User: How does a small protein grip a surface that mixes positive and negative side chains, exposed backbone and only small greasy patches? The target is molybdopterin adenylyltransferase, an enzyme of molybdenum cofactor synthesis, and the binder is a 76-residue minibinder.
Target sequence: MDSTLRSARVIVASTRAATGQYPDKTGPVIVEWLGAQDFRVGEPIVVPDGDTVGAAIRAAVSDGVSLVITTGGTGLSPTDATPEQTVPLLDYQIPGLADAIRRSGLPTVPTSILSRGVCGVAGRTLVVNLPGSTGGVRDGLAVLDGVLGHALDQIGGGDHV
Starting binder: RLEEFIDGFVELFKKHDIEDEEIERNFRYDALYYFGRAKNEEEKREAIEELKEEYDFVIYDHEEEYDELFEKFLAA

Modelled complex:
Amino acid sequence: MDSTLRSARVIVASTRAATGQYPDKTGPVIVEWLGAQDFRVGEPIVVPDGDTVGAAIRAAVSDGVSLVITTGGTGLSPTDATPEQTVPLLDYQIPGLADAIRRSGLPTVPTSILSRGVCGVAGRTLVVNLPGSTGGVRDGLAVLDGVLGHALDQIGGGDHV
Amino acid sequence: RLEEFIDGFVELFKKHDIEDEEIERNFRYDALYYFGRAKNEEEKREAIEELKEEYDFVIYDHEEEYDELFEKFLAA
């Protein structure tokens, strides 16, 4: 394992994937993207919606990973709880990034702005909520591609211009 | 047209006892995402292949009905 690479954790918030009812289609997309970005990343951690998402995020932050990406649980349904599980762990939010991610579906996907996903920093970890559709994940990753390196440099204390 | 395709697809999976608002929501996003970005017939066909692979667990055991829907959409 290359110790100079930044580490990441992928958390899939999906009760149906966690119970094996339906397959996880978004975790592999994110892991592949992170690998192409030269992150050290393991297999997606698939957990049910709710408190288990918060526990997985907390564990990743405690492990000192640079980046946590969650997928799922950001909609308007009663079981969508990823933002509520994320916010208490954050030192501060990055509202512009979360807004950029949800707006990235416009104009093509008008409902993308209904996402309740958040982004923020916990300790030295950037935490990003992505939606549960692969299209929404790909839109969100495209937004991250433009800013991720700079954001992680700032969180790590580097000199930024 | 795209809306008719999306509604038809959702109607089919509900007919086959997949009643899940999250799957419907994800499919509506993905259909708009892939087809809204397709600039020509080749990219439209690539979008169909992507959707088939991504929603294979929905299509399973009912492939002929879904293929008819895809063919109707392509012909429009």
């Amino acid at each position: 394992m290359d110790s100079t690479l930044r580490s990441a954790r992928v958390i899939v918030a999906s009760t149906r994937a966690a119970t094996g009812q339906y397959p996880d289609k978004t975790g592999p997309v994110i892991v592949e993207w992170l690998g192409a970005q030269d992150f050290r990343v393991g297999e997606p951690i698939v957990v049910p919606d709710g408190d288990t998402v918060g526990a997985a995020i907390r564990a990743a932050v405690s492990d000192g990973v640079s980046l946590v990406i969650t997928t799922g649980g950001t909609g308007l349904s009663p079981t969508d709880a990823t933002p509520e599980q994320t916010v208490p762990l954050l030192d501060y939010q990055i509202p512009g990034l979360a807004d950029a991610i949800r707006r990235s579906g416009l104009p093509t996907v008008p409902t993308s702005i209904l996402s309740r996903g958040v982004c923020g920093v916990a300790g030295r970890t950037l935490v990003v909520n992505l939606p549960g559709s692969t299209g929404g994940v790909r839109d969100g990753l495209a937004v991250l591609d433009g800013v991720l390196g700079h954001a992680l440099d700032q969180i790590g204390g580097g000199d930024h211009v | 047209r795209l809306e008719e395709f999306i509604d038809g697809f959702v109607e089919l999976f509900k007919k086959h006892d997949i009643e899940d608002e999250e799957i419907e929501r994800n499919f509506r996003y993905d259909a708009l995402y892939y087809f809204g970005r397709a600039k020509n017939e080749e990219e439209k066909r690539e979008a169909i292949e992507e959707l088939k692979e991504e929603y294979d667990f929905v299509i399973y055991d009912h492939e002929e009905e879904y293929d008819e829907l895809f063919e109707k959409f392509l012909a429009a």

Expert: It has to pair charges, satisfy polar groups and still bury some nonpolar surface. In the starting model, binder helix 2 does most of this, helped by helix 3. Binder Asp20 and Arg37 pair with target Arg16 and Asp139, while binder Tyr29 and Phe57 supply aromatic packing. Every structure here, and every gain, loss or tie, is a computed estimate, not a measurement.

User: Round one changes the binder at Glu22→Thr + Glu50→Gln, on helices 2 and 3. What happens?

Expert: The pair is predicted to boost binding, and becomes the current lead. Glu22 sat near target Asp49, a like charge; Thr22 is neutral and makes no steady contact. Residue 50 only grazes target Arg138 before and after. Relief of repulsion at 22 is a plausible reason, but the two mutations aren't separated.

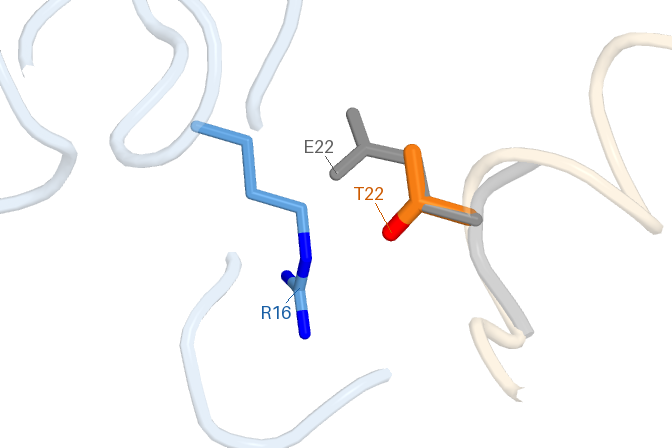
Binder Glu22→Thr, with the old side chain in gray, the new one in orange and target Arg16 in blue. Dashes in these pictures mark polar contacts in a single prediction; the text counts only contacts that most of the models share.

User: From that lead, try Tyr33→Trp + Phe57→Leu, on helices 2 and 3.

Expert: The modelled interface deteriorates badly, so the lead stays. Trp33 keeps Tyr33's packing on target Gly135, Arg138 and Asp139, and adds Val109 and hydrogen bonds to Gly135 and Asp139. Leu57, however, keeps only Pro23 of Phe57's three partners, Tyr22, Pro23 and Lys25. Binder Tyr29 also loses its hydrogen bond to Asp139. The smaller, non-aromatic Leu may cover this patch poorly, though Trp33 could share the blame.

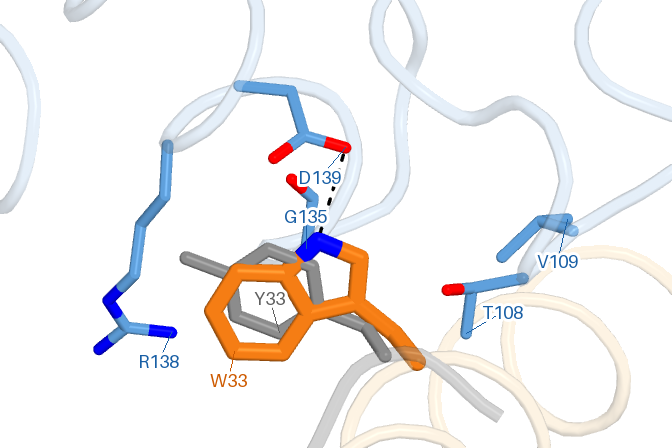
Binder Tyr33→Trp beside target Thr108, Val109, Gly135, Arg138 and Asp139.

User: What about Tyr29→Ser + Asp30→Gln, neighbours on helix 2?

Expert: Predicted binding falls sharply, and the lead is kept. Tyr29 had packed across target Val109, Ser112, Ser133, Gly135 and Gly136 and hydrogen-bonded to Asp139. Asp30 had bonded to Thr134 and to the backbone of Thr134 and Gly135. With both replaced, the model can't settle on a reliable placement. Ser is far smaller than Tyr and Gln lacks Asp's charge, so either loss could contribute.

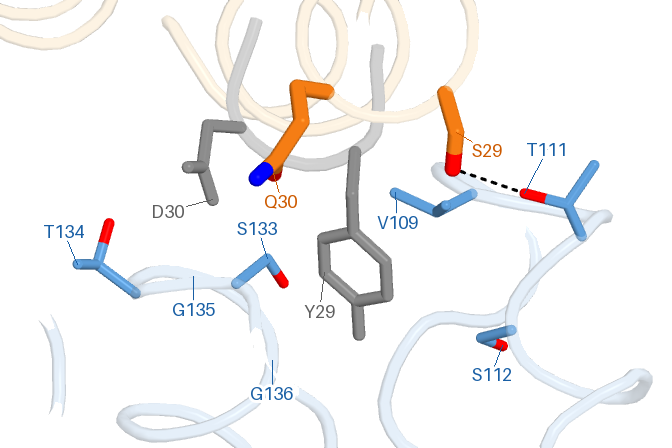
Binder Tyr29→Ser and Asp30→Gln near target Val109, Thr111, Ser112, Ser133, Thr134, Gly135 and Gly136.

User: The same two positions again, now as Tyr29→Asn + Asp30→Tyr?

Expert: This too is predicted to diminish binding by a large margin, leaving the lead in place. Again no trustworthy placement emerges, so the new side chains have no contacts worth reading. What disappears is the same broad aromatic packing from 29 and the same polar links from 30. Asn is polar but much smaller than Tyr, while Tyr30 brings bulk in place of a compact acid; the pair can't say which matters more.

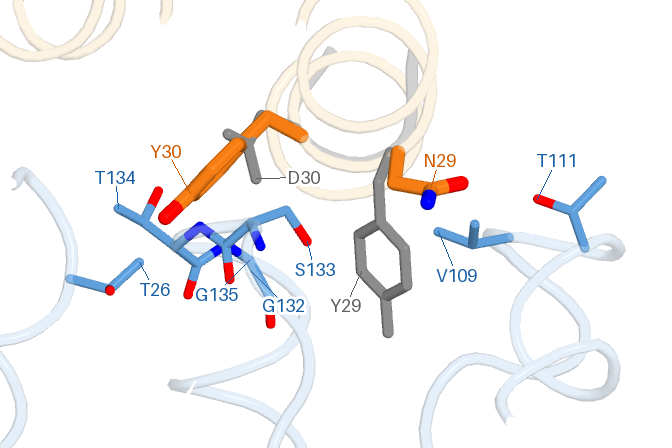
Binder Tyr29→Asn and Asp30→Tyr, laid onto the earlier pose, with target Thr26, Val109, Thr111, Gly132, Ser133, Thr134 and Gly135.

User: Now leave Tyr29 alone and try Asp30→Ala + Tyr33→Ile, both on helix 2.

Expert: The modelled interface gets much worse, and the lead doesn't change. The binder's placement is again uncertain, even with Tyr29 intact. Ala30 can't replace Asp30's side-chain hydrogen bonds to Thr134 and the nearby backbone, and Ile33 gives up Tyr33's aromatic ring, which had packed on target Gly135, Arg138 and Asp139. Lost polarity at 30 is a reasonable suspect, but not an isolated one.

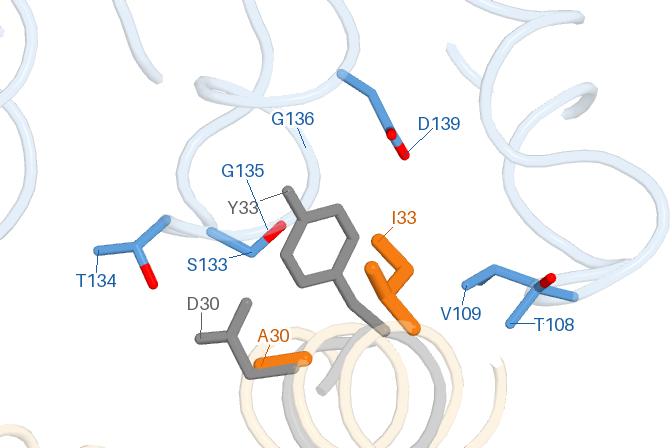
Binder Asp30→Ala and Tyr33→Ile, laid onto the earlier pose, with target Thr108, Val109, Ser133, Thr134, Gly135, Gly136 and Asp139.

User: Consider Leu32→Gln + Tyr33→Arg, still on helix 2.

Expert: Predicted binding is about unchanged, so the current lead stands. Leu32 had packed on target Val109, whereas Gln32 makes only faint contacts around Thr108 to Thr111. Arg33 keeps packing on Gly135 and Asp139, adds a salt bridge to Asp139 and bonds to Gly135's backbone. Meanwhile binder Asp30 and Tyr34 lose some contacts. The new charge pairing may offset those losses.

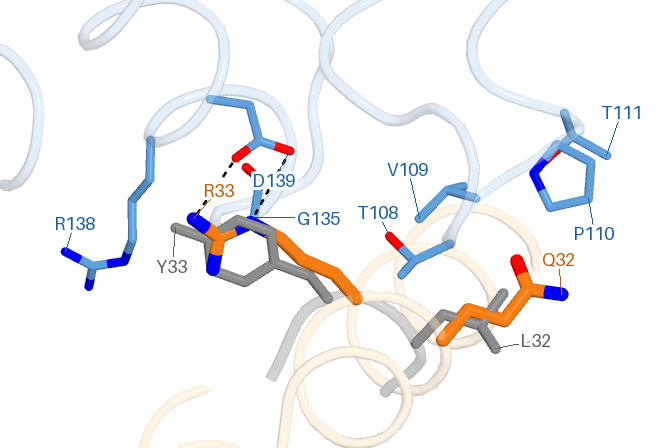
Binder Leu32→Gln and Tyr33→Arg near target Thr108, Val109, Pro110, Thr111, Gly135, Arg138 and Asp139.

User: How about Asp20→Gly + Phe57→Tyr, one in the loop before helix 2 and one on helix 3?

Expert: There is no clear change in the prediction, and the lead remains. Gly20 loses Asp20's salt bridge to target Arg16, although the backbone of binder Glu19 now hydrogen-bonds to Arg16. Tyr57 packs on Tyr22, Pro23 and Lys25 just as Phe57 did, as expected if an aromatic ring is what counts there.

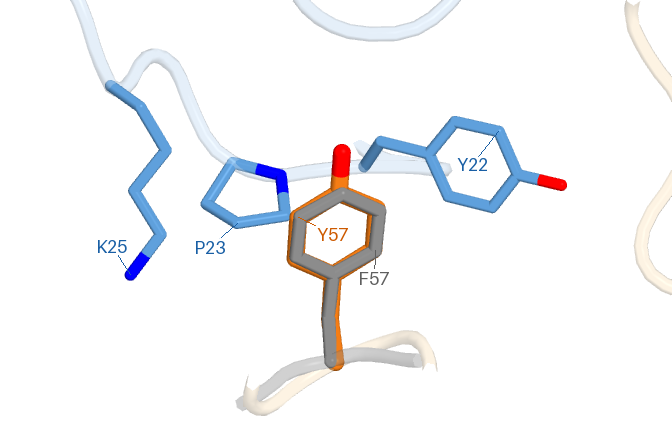
Binder Phe57→Tyr with target Tyr22, Pro23 and Lys25.

User: Back on helix 2, what does Asn26→Lys + Tyr29→Asp do?

Expert: It is predicted to diminish binding, and isn't carried forward. Lys26 still packs on target Gly132 and Ser133 but loses Asn26's hydrogen bond to Gly132's backbone. Asp29 keeps only Val109 from Tyr29's wide packing, and bonds to Thr111 instead of Asp139. A small acid can't cover what the aromatic ring did, which probably hurts, but Lys26 may contribute as well.

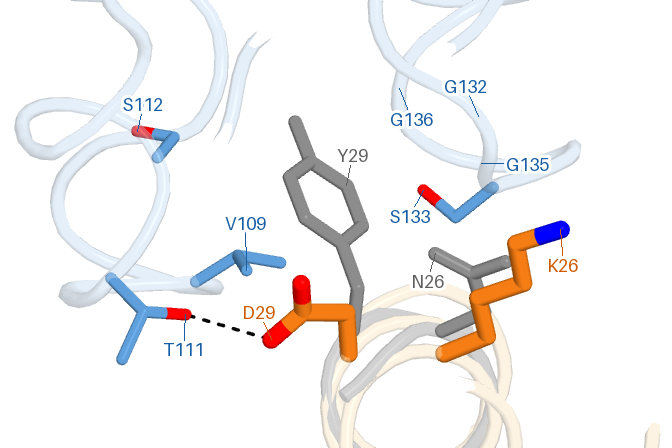
Binder Asn26→Lys and Tyr29→Asp near target Val109, Thr111, Ser112, Gly132, Ser133, Gly135 and Gly136.

User: Next, Ile23→Leu + Glu50→Leu? The second replaces Gln50 in the current lead, doesn't it?

Expert: Yes, so it is Gln50→Leu, and the pair leaves the modelled interface roughly level; the lead holds. Leu23, on helix 2, packs on target Tyr22 as Ile23 did, and binder Asp20 gains contact with Tyr22. Leu50, on helix 3, no longer touches the target, and binder Glu54 loses its salt bridge to Arg138. Swapping one greasy side chain for another of equal size at 23 is a mild change.

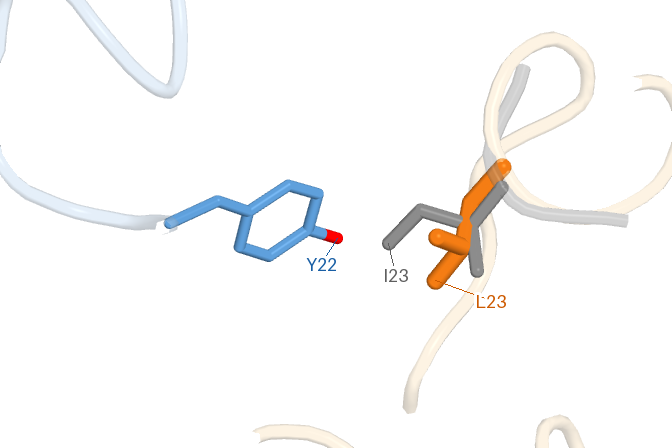
Binder Ile23→Leu against target Tyr22.

User: And Ile23→Leu + Asp56→Tyr, the latter on helix 3?

Expert: Predicted binding again barely moves, so nothing is carried forward. Leu23 keeps its packing on Tyr22. Tyr56 makes no steady contact, whereas Asp56 had a salt bridge to target Lys25. Other contacts to Lys25 and Arg138 also go, while Asp20 gains Tyr22. Losing the charge pair at 56 seems affordable here, though Leu23 could be masking a cost.

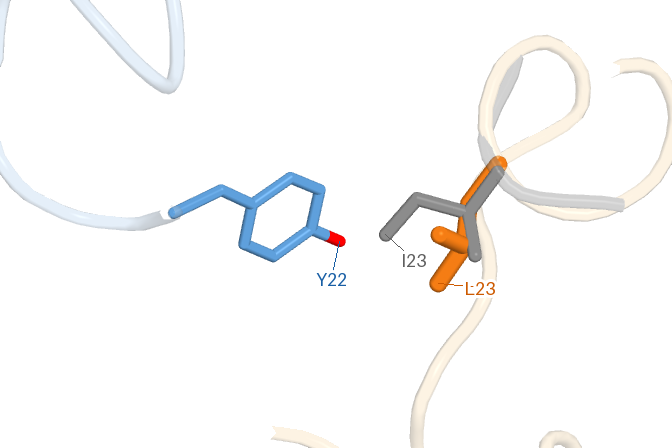
Binder Ile23→Leu against target Tyr22, in the variant that also carries Asp56→Tyr.

User: Try Glu54→Pro + Phe57→Arg, both on helix 3.

Expert: A large predicted loss follows, and the lead is unchanged. Glu54 had hydrogen-bonded to target Thr134 and paired with Arg138; Pro54 only packs on Lys25 and Thr134. Arg57 retains Pro23 but not Tyr22 or Lys25. Proline tends to disrupt helices, and Arg57 puts a positive charge near Lys25, so both mutations are suspects.

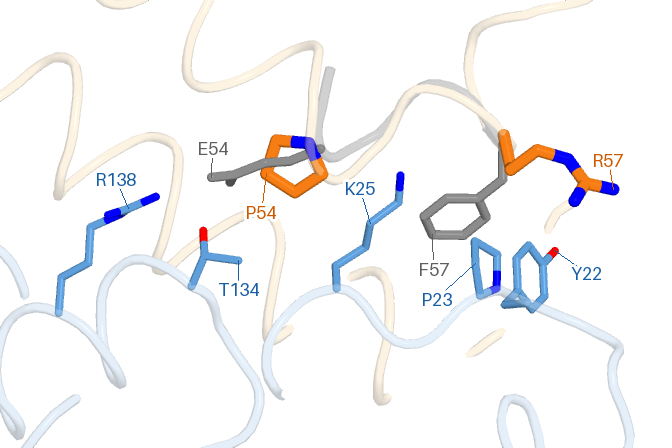
Binder Glu54→Pro and Phe57→Arg near target Tyr22, Pro23, Lys25, Thr134 and Arg138.

User: What of Glu21→Leu + Glu53→Ala, at the start of helix 2 and on helix 3?

Expert: The modelled interface deteriorates severely, with no dependable placement, so the lead stays. The earlier contacts don't explain it: Glu21 only brushed target Ser77, and Glu53 reached Lys25 through its backbone, which Ala also has. The cause remains open.

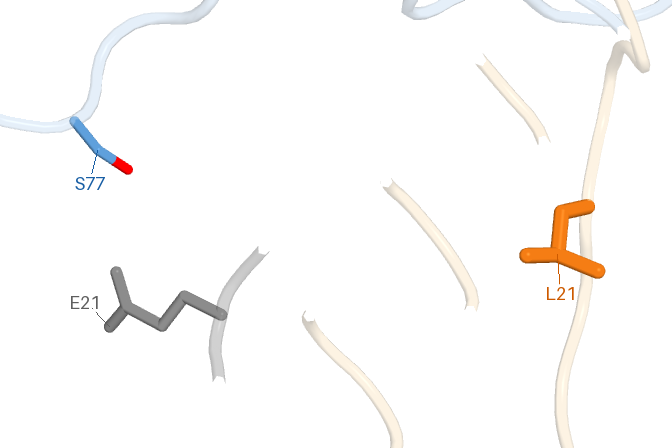
Binder Glu21→Leu, laid onto the earlier pose, with target Ser77.

User: Then Asp17→Gly + Ile23→Leu, with residue 17 in the loop before helix 2?

Expert: The modelled interface improves, and this pair joins Thr22 and Gln50 in the new current lead. Residue 17 touches nothing on the target before or after. Leu23 packs on Tyr22 as Ile23 did, and binder Asp20 gains a hydrogen bond to Tyr22. Since Leu23 brought no gain with its two earlier partners, Gly17 may matter, perhaps by making the loop more flexible, but it is never tested alone.

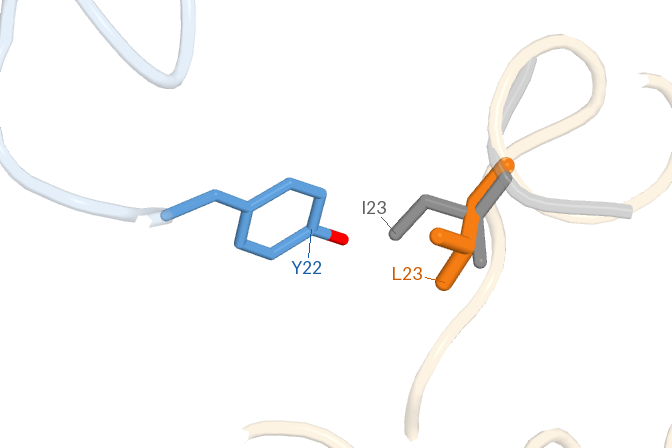
Binder Ile23→Leu against target Tyr22, in the variant that also carries Asp17→Gly.

User: On this lead, what about Tyr33→Arg + Glu54→Asp?

Expert: The prediction is essentially flat, and the lead is retained. Arg33 again pairs with target Asp139 and bonds to Gly135's backbone, while giving up Arg138. Asp54 still bonds to Thr134 but loses the salt bridge to Arg138, probably because its side chain is shorter.

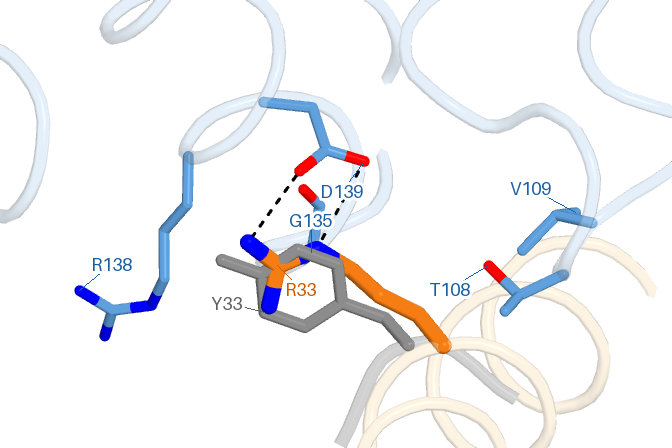
Binder Tyr33→Arg near target Thr108, Val109, Gly135, Arg138 and Asp139, in the variant with Glu54→Asp.

User: And Asp7→Glu + Tyr33→Arg, with residue 7 on helix 1?

Expert: Predicted binding stays about where it was, so the lead does too. Residue 7 has no steady target contact in either form, and its charge is kept. Arg33 makes the same exchange as before: binder Arg37 gains bonds to target Ser104 and Thr108, but Asp30 and Tyr34 lose some of theirs. Gains and losses may simply cancel.

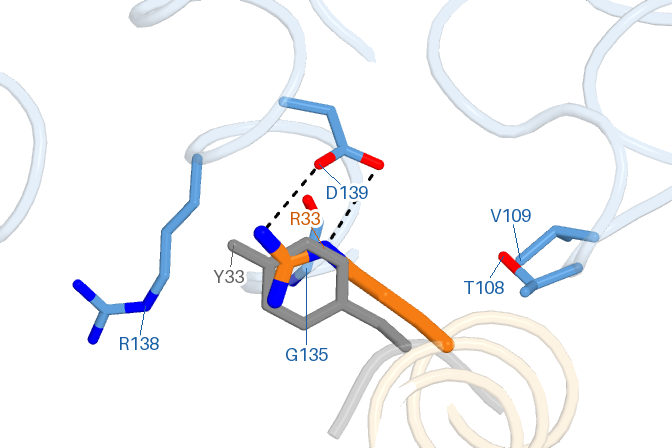
Binder Tyr33→Arg near target Thr108, Val109, Gly135, Arg138 and Asp139, in the variant with Asp7→Glu.

User: Does Arg1→Ser + Tyr33→Arg, with residue 1 at the chain's start, behave differently?

Expert: No, it comes out about even, and the lead is kept. Residue 1 is away from the target both times. Arg33 forms its salt bridge to Asp139, yet binder Asp30 loses its bond to Thr134's side chain and some nearby contacts. The added charge pair again seems to be paid for elsewhere.

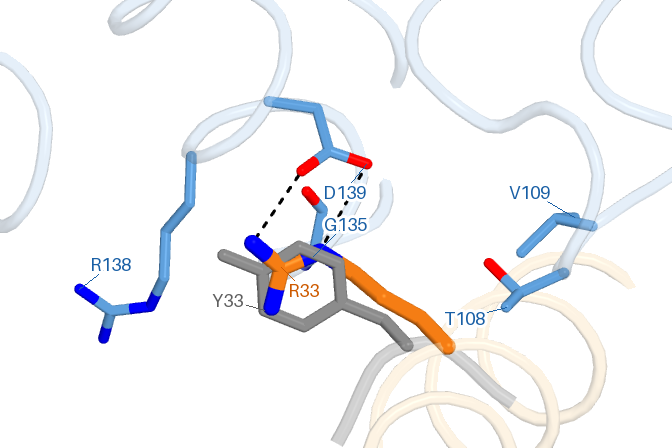
Binder Tyr33→Arg near target Thr108, Val109, Gly135, Arg138 and Asp139, in the variant with Arg1→Ser.

User: How does Asp20→Gly + Leu32→Ile fare?

Expert: It is predicted to diminish binding, so the lead isn't replaced. Gly20 loses Asp20's salt bridge to target Arg16 and its contacts with Tyr22, though Glu19's backbone bonds to both residues. Ile32 still packs on Val109 and adds Thr108. The lost charge at 20 is the likelier reason, but Gly20 was neutral in its earlier pairing, so doubt remains.

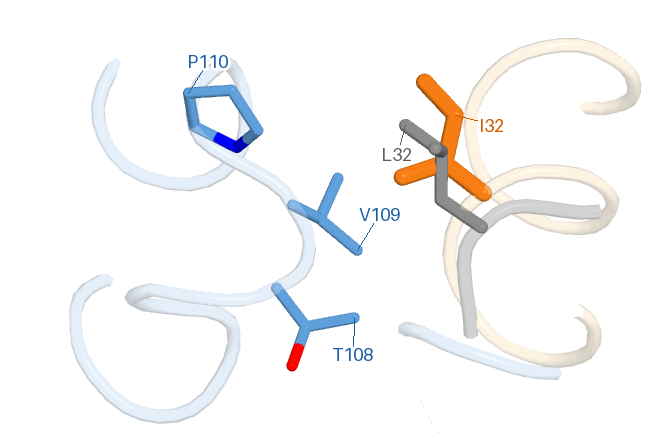
Binder Leu32→Ile near target Thr108, Val109 and Pro110.

User: Which design is best overall, then, and what does this target want?

Expert: The best prediction belongs to the lead carrying Asp17→Gly, Glu22→Thr, Ile23→Leu and Glu50→Gln, which is modelled as better than the start.
Final binder: RLEEFIDGFVELFKKHGIEDETLERNFRYDALYYFGRAKNEEEKREAIEQLKEEYDFVIYDHEEEYDELFEKFLAA

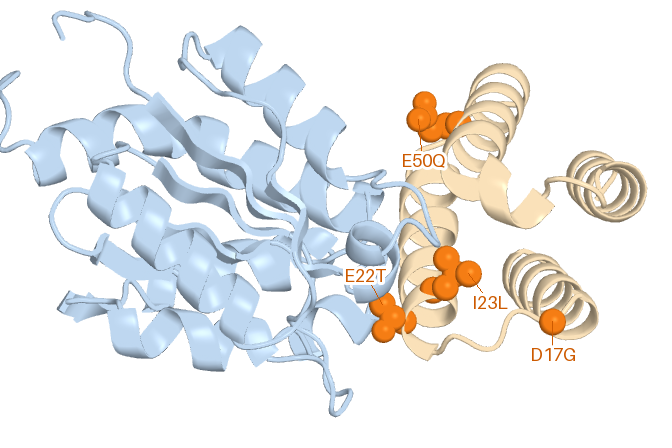
The whole final complex, with the target in pale blue, the binder in pale orange and the side chains that differ from the start as orange spheres.

The predictions favor a broad aromatic at binder 29: Ser, Asn and Asp all came with losses. They favor Asp at 30, where Gln, Tyr and Ala each fell in badly losing pairs. An aromatic suits 57, since Tyr was tolerated while Leu and Arg came with large losses. At 33, Tyr or Arg serves, but Trp and Ile appeared in poor pairs. An acid fits 54, and Pro there is a risk. Leu or Ile works at 23 against target Tyr22.

Asp20 pairs well with Arg16, though its removal had mixed results, and Asp56 looks dispensable. Arg25 and Arg37 face target acids and were never varied, so their value is only inferred. Avoid an acid at 22 near Asp49, and avoid trading large contact side chains for small ones. Because the mutations came in pairs, these remain leanings, and whether any design truly binds is unknown.